# Fitting a nanobody to the strands of a bacterial protein

A leucine lies on a β-strand between a glutamine and a threonine, a greasy side chain in polar company. It belongs to our target, a Tat pathway signal sequence domain protein from Alphaproteobacteria, and the surface around it mixes hydrophobic, polar and acidic residues.

The target sequence, possibly one domain of the full protein: MLTRLSPYSPLSFALALFASATSSQAQDAAADVMLELNRVDQIDTACRLTFMARNGLAEDIGSFALETVLIDAEGRVAQLTVFDFGALPAGTPRVRQFDLAELRCDTLGRVLINGVAECAGPVDCAERLRFETRTELELIG

The starting binder, a 115-residue nanobody: EVQLVESGGGLVQAGESLRLSCAASGSTDNIRITGWYRQPPGKQREGVAAITSDGKTYYAESVKGRFAISKANAKNTVYLQMNSLRPEDTAVYYCKVVQLRSDYWGQGTQVTVSS

Numbering runs sequentially along each chain, with no antibody scheme, which makes that leucine the target's L80. Every structure and binding outcome here is computed rather than measured. A script picks the replacements, and each variant is built on the current lead, the best design so far. At first that is the starting nanobody, which has no reliable predicted position on the target.

## The CDR loops

The first variant, D54T+L100F+R101F, comes out behind in the prediction. It removes an acid from CDR2 and puts two aromatic rings in CDR3, one in place of a positive charge. Neither design docks convincingly, so contacts cannot explain the difference. The starting sequence stays.

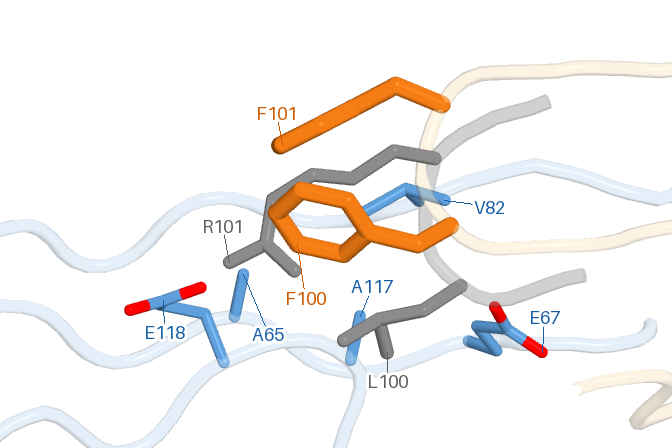
L100F+R101F near target E67, V82 and E118, with the old binder laid onto the new pose, old side chains in gray, new ones in orange and target residues in blue. Dashes in these pictures mark polar contacts in a single prediction; the description keeps to bonds found in a majority of the models.

I33M, in CDR1, is predicted to boost binding greatly. The nanobody now takes a definite position, with its M33 resting against target E67, L80 and T81. Methionine is longer and more flexible than the β-branched isoleucine, which may let it settle across these strands. This variant becomes the current lead.

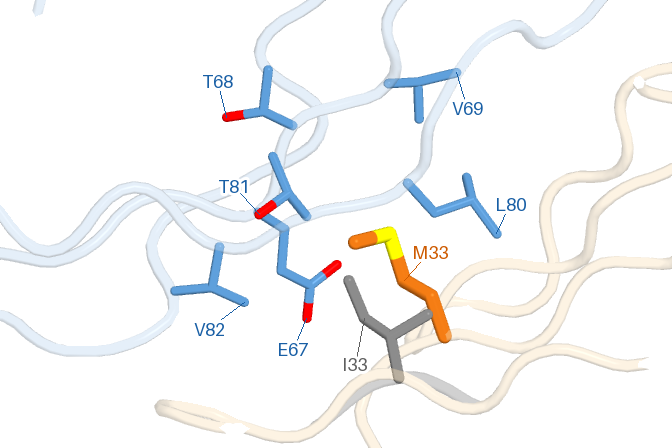
I33M among target E67, L80, T81 and their neighbours.

## CDR2 and the target's N114

With Y58E in CDR2, predicted binding is sharply reduced. The binder's tyrosine lies against target V77 and L112 and hydrogen-bonds to N114, whereas glutamate keeps only L112. Binder T52 and D54 also lose their hydrogen bonds to N114, and new contacts elsewhere do not compensate. A charge is probably a poor substitute for a broad ring beside hydrophobic side chains.

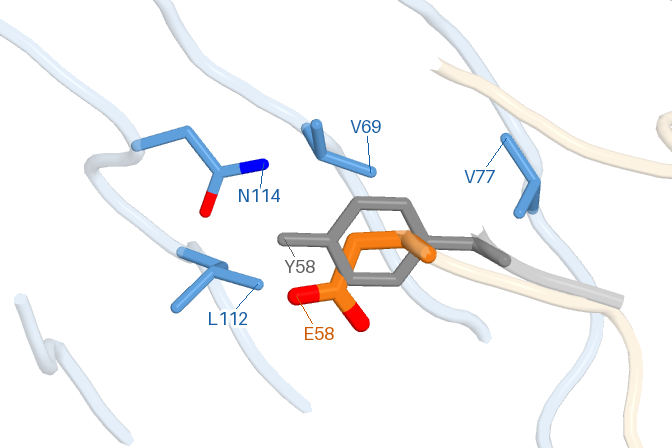
Y58E beside target V69, V77, L112 and N114.

T52Y, in the same loop, is expected to hurt considerably. The current lead's threonine touches target N114 and hydrogen-bonds to it, but with tyrosine the model finds no dependable arrangement. The larger ring may be hard to accommodate with the rest of CDR2 as it stands.

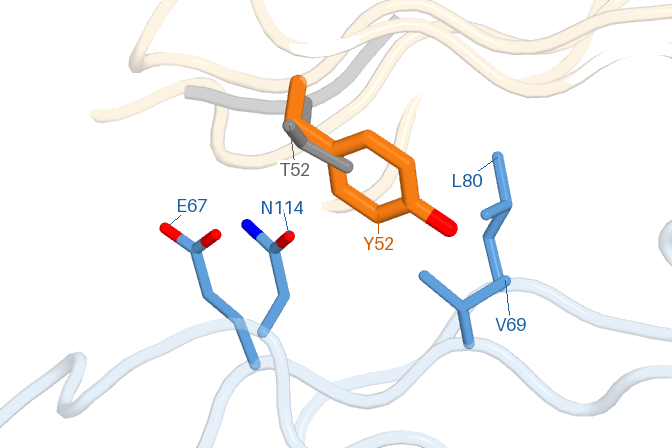
T52Y laid onto the earlier design's pose, near target E67, V69, L80 and N114.

M33N+D54T+L100Y changes all three CDRs and falls far behind in the prediction. In the current lead, binder M33 meets the strands, D54 hydrogen-bonds to target N114, and L100 leans on target E118. The variant cannot be placed reliably. Trading methionine for a shorter, polar asparagine is a plausible cause, though the three effects cannot be separated.

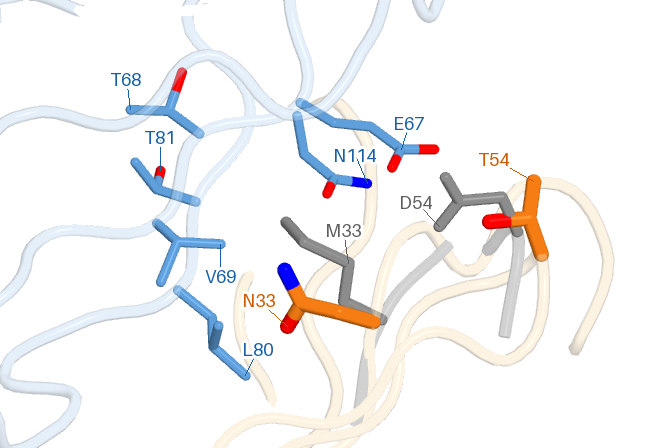
M33N+D54T laid onto the earlier design's pose, near target E67, L80, T81 and N114.

## CDR3 and the acidic residues

A50L+D54N+L100Y, spanning CDR2 and CDR3, is expected to be a much weaker binder. Before the change, the binder's small A50 tucks against target V77 and L80, while D54 and L100 reach target N114 and E118. Afterwards the docking is uncertain. Leucine might crowd the space that alanine fits, but either companion replacement could contribute.

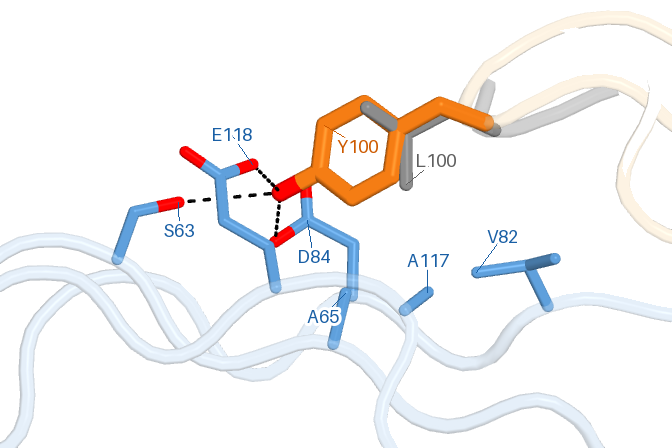
L100Y near target V82, D84, A117 and E118.

R101L, in CDR3, is predicted to diminish binding severely. The binder's arginine forms salt bridges with target D84 and E118. Leucine can form neither, and the complex loses its defined arrangement. This suggests that the acidic pair favors a positive partner. The current lead still carries only I33M.

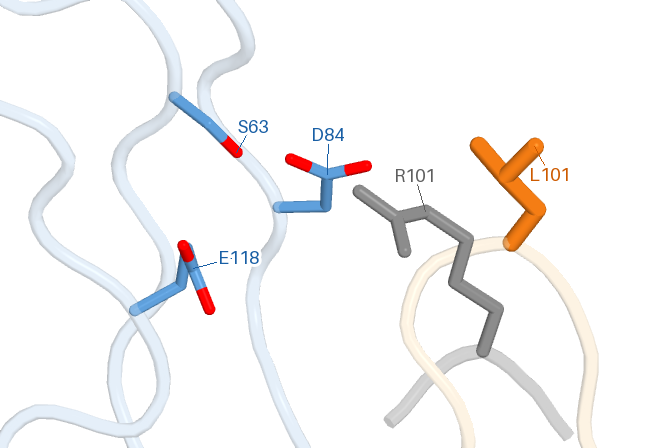
R101L beside target S63, D84 and E118.

## CDR1 and CDR2 around the target's E67

With T52Y+G55D+K56N, all in CDR2, predicted binding is improved. The nanobody shifts, and its residue 52 leaves target N114 to lay its new ring against E67 and V82. Binder N56 hydrogen-bonds to target E67, where the lysine only grazed N114. Position 55 has no consistent contact before or after.

In CDR1, M33 lets go of target E67, and R32 moves from target E67 and A117 to lie on V82 and form salt bridges with D84 and E118. T52Y alone is strongly disfavored, so its effect appears to depend on its neighbours. All three replacements join the current lead.

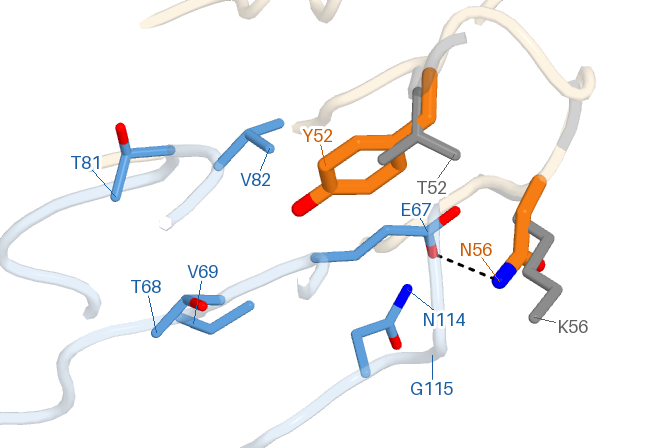
T52Y+K56N near target E67, V82 and N114, with the old binder laid onto the new pose.

R32K+A50M+L100N, one replacement in each CDR, brings a steep drop in predicted binding. The current lead has R32 bridging the acidic pair, A50 against target L80 and L100 against target D84, while the variant has no trustworthy placement. Lysine keeps the charge but lacks arginine's broad hydrogen-bonding head, methionine adds bulk, and asparagine gives up hydrophobic surface. Any of these could matter.

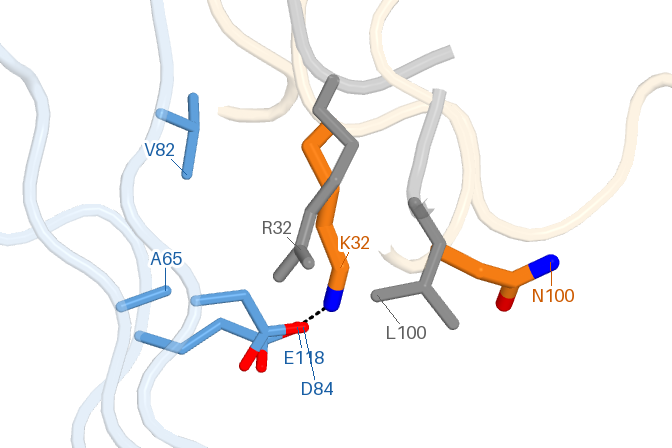
R32K+L100N near target A65, V82, D84 and E118.

A50D on its own is expected to hurt badly. Like alanine, the aspartate touches target L80, but the binder moves. Its framework residue Y37 comes off L80, and its R32 trades the salt bridges to target D84 and E118 for one to E67. A larger, charged group against leucine probably disturbs the fit well beyond CDR2, and A50 stays.

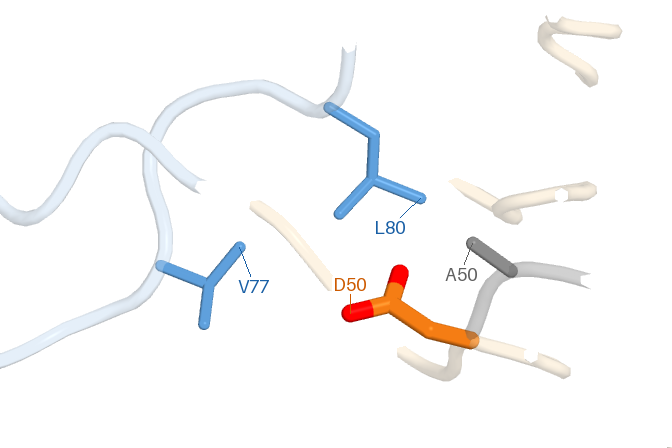
A50D beside target V77 and L80.

Y52T restores the original threonine and comes out behind in the prediction. Binder residue 52 leaves target E67 and V82 for N114, and the nanobody shifts. Its R32 returns to target E67 and A117, giving up the acidic pair, and its Y37 loses target L80. This reversal isolates the tyrosine: alongside binder D55 and N56 it is expected to help, perhaps by holding the orientation that permits those other contacts. The current lead keeps Y52.

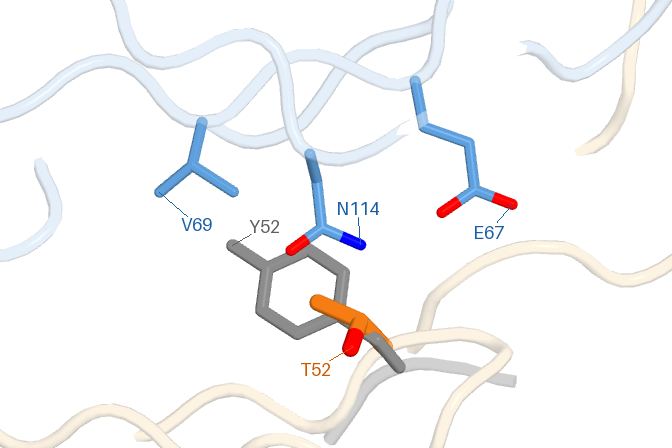
Y52T near target E67, V69 and N114, with the old binder laid onto the new pose.

The D54G variant is expected to be a stronger binder. In the current lead, this CDR2 aspartate sits close to target E67, negative charge beside negative charge. Glycine makes no lasting contact, so the likely benefit is relief from repulsion, although added backbone freedom could also play a part. Elsewhere, binder Y37 gains a contact with target Q79 as binder K96 loses its hydrogen bond to that residue. D54G is carried forward.

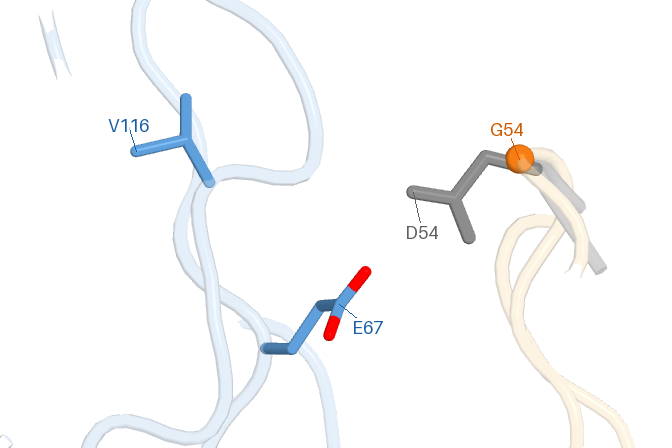
D54G near target E67 and V116.

## CDR2 and the hydrophobic patch

Y58I is predicted to diminish binding greatly. The binder's tyrosine now spreads over target V69, V77, L80, L112 and N114, while isoleucine reaches only V69 and N114. Binder T57 also loses its backbone hydrogen bond to N114, and binder Y37 parts from target Q79. Hydrophobicity alone seems insufficient here, as the patch appears to need the reach and flat face of the ring.

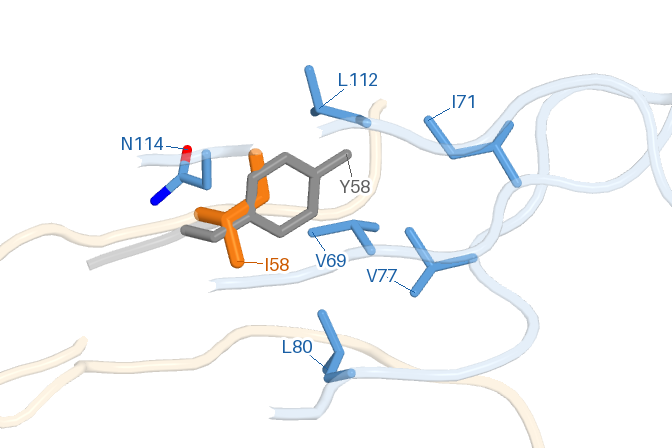
Y58I among target V69, I71, V77, L80, L112 and N114.

R32F+T57Y+Y58K, in CDR1 and CDR2, lands far behind in the prediction. It alters the arginine paired with target D84, the threonine bonded to target N114 and the tyrosine covering the patch, and no credible docking remains. Putting a ring by the acids and a charge by the hydrophobic residues plausibly mismatches both areas, though no single replacement can be blamed.

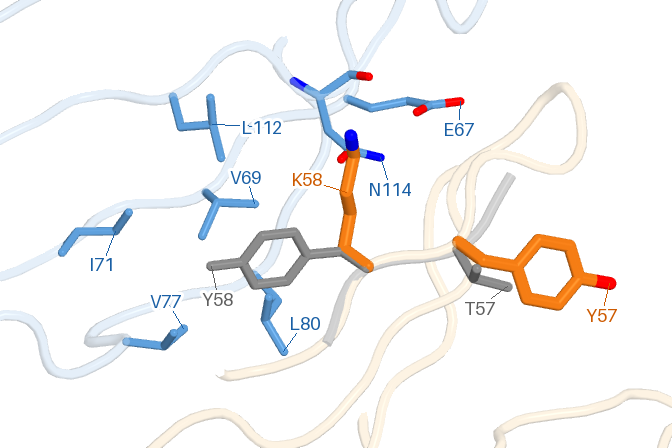
T57Y+Y58K laid onto the earlier design's pose, near target V69, V77, L80, L112 and N114.

With T57I in CDR2, predicted binding is essentially unchanged. The threonine's backbone hydrogen bond to target N114 gives way to a glancing contact from isoleucine. That bond apparently contributes little, or something the contacts do not show offsets its loss. The current lead keeps T57.

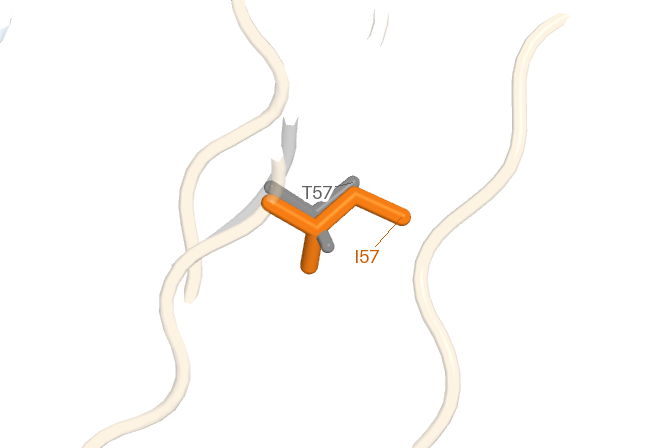
T57I, with no target residue close enough to be drawn.

## The whole interface

The best design overall is I33M+T52Y+D54G+G55D+K56N. Its predicted binding is far better than that of the starting nanobody, and its interface is modelled with confidence.

Its sequence: EVQLVESGGGLVQAGESLRLSCAASGSTDNIRMTGWYRQPPGKQREGVAAIYSGDNTYYAESVKGRFAISKANAKNTVYLQMNSLRPEDTAVYYCKVVQLRSDYWGQGTQVTVSS

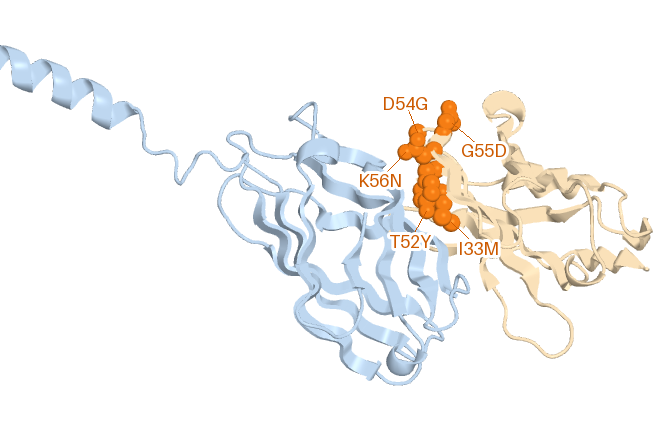
The final complex, with the target in pale blue, the binder in pale orange and the side chains that differ from the start as orange spheres.

The predictions favor a binder that surrounds the target's L80 with well-fitted, uncharged side chains: a flexible methionine at 33, a small alanine at 50 and tyrosines at 37 and 58. Binder Y58 spans the hydrophobic patch, where neither glutamate nor isoleucine can stand in for it. The framework adds hydrogen bonds to the target's backbone, from Y37 to L80 and from the backbone of G47 to V77, though no variant tests these positions.

Around the acids, the predictions favor an arginine within reach of target D84, supplied in the final design by R32, with binder L100 alongside. Near target E67, they prefer tyrosine at binder position 52 in the company of D55 and the hydrogen-bonding N56, with glycine at 54. Position 57 tolerates isoleucine as well as threonine.

What they disfavor is charge against the hydrophobic patch, an acid close to target E67, and the loss of an arginine that is paired with the target's acids. Bulk at binder position 50 is suspect too, although the larger hydrophobic residues appear there only in combination with other replacements.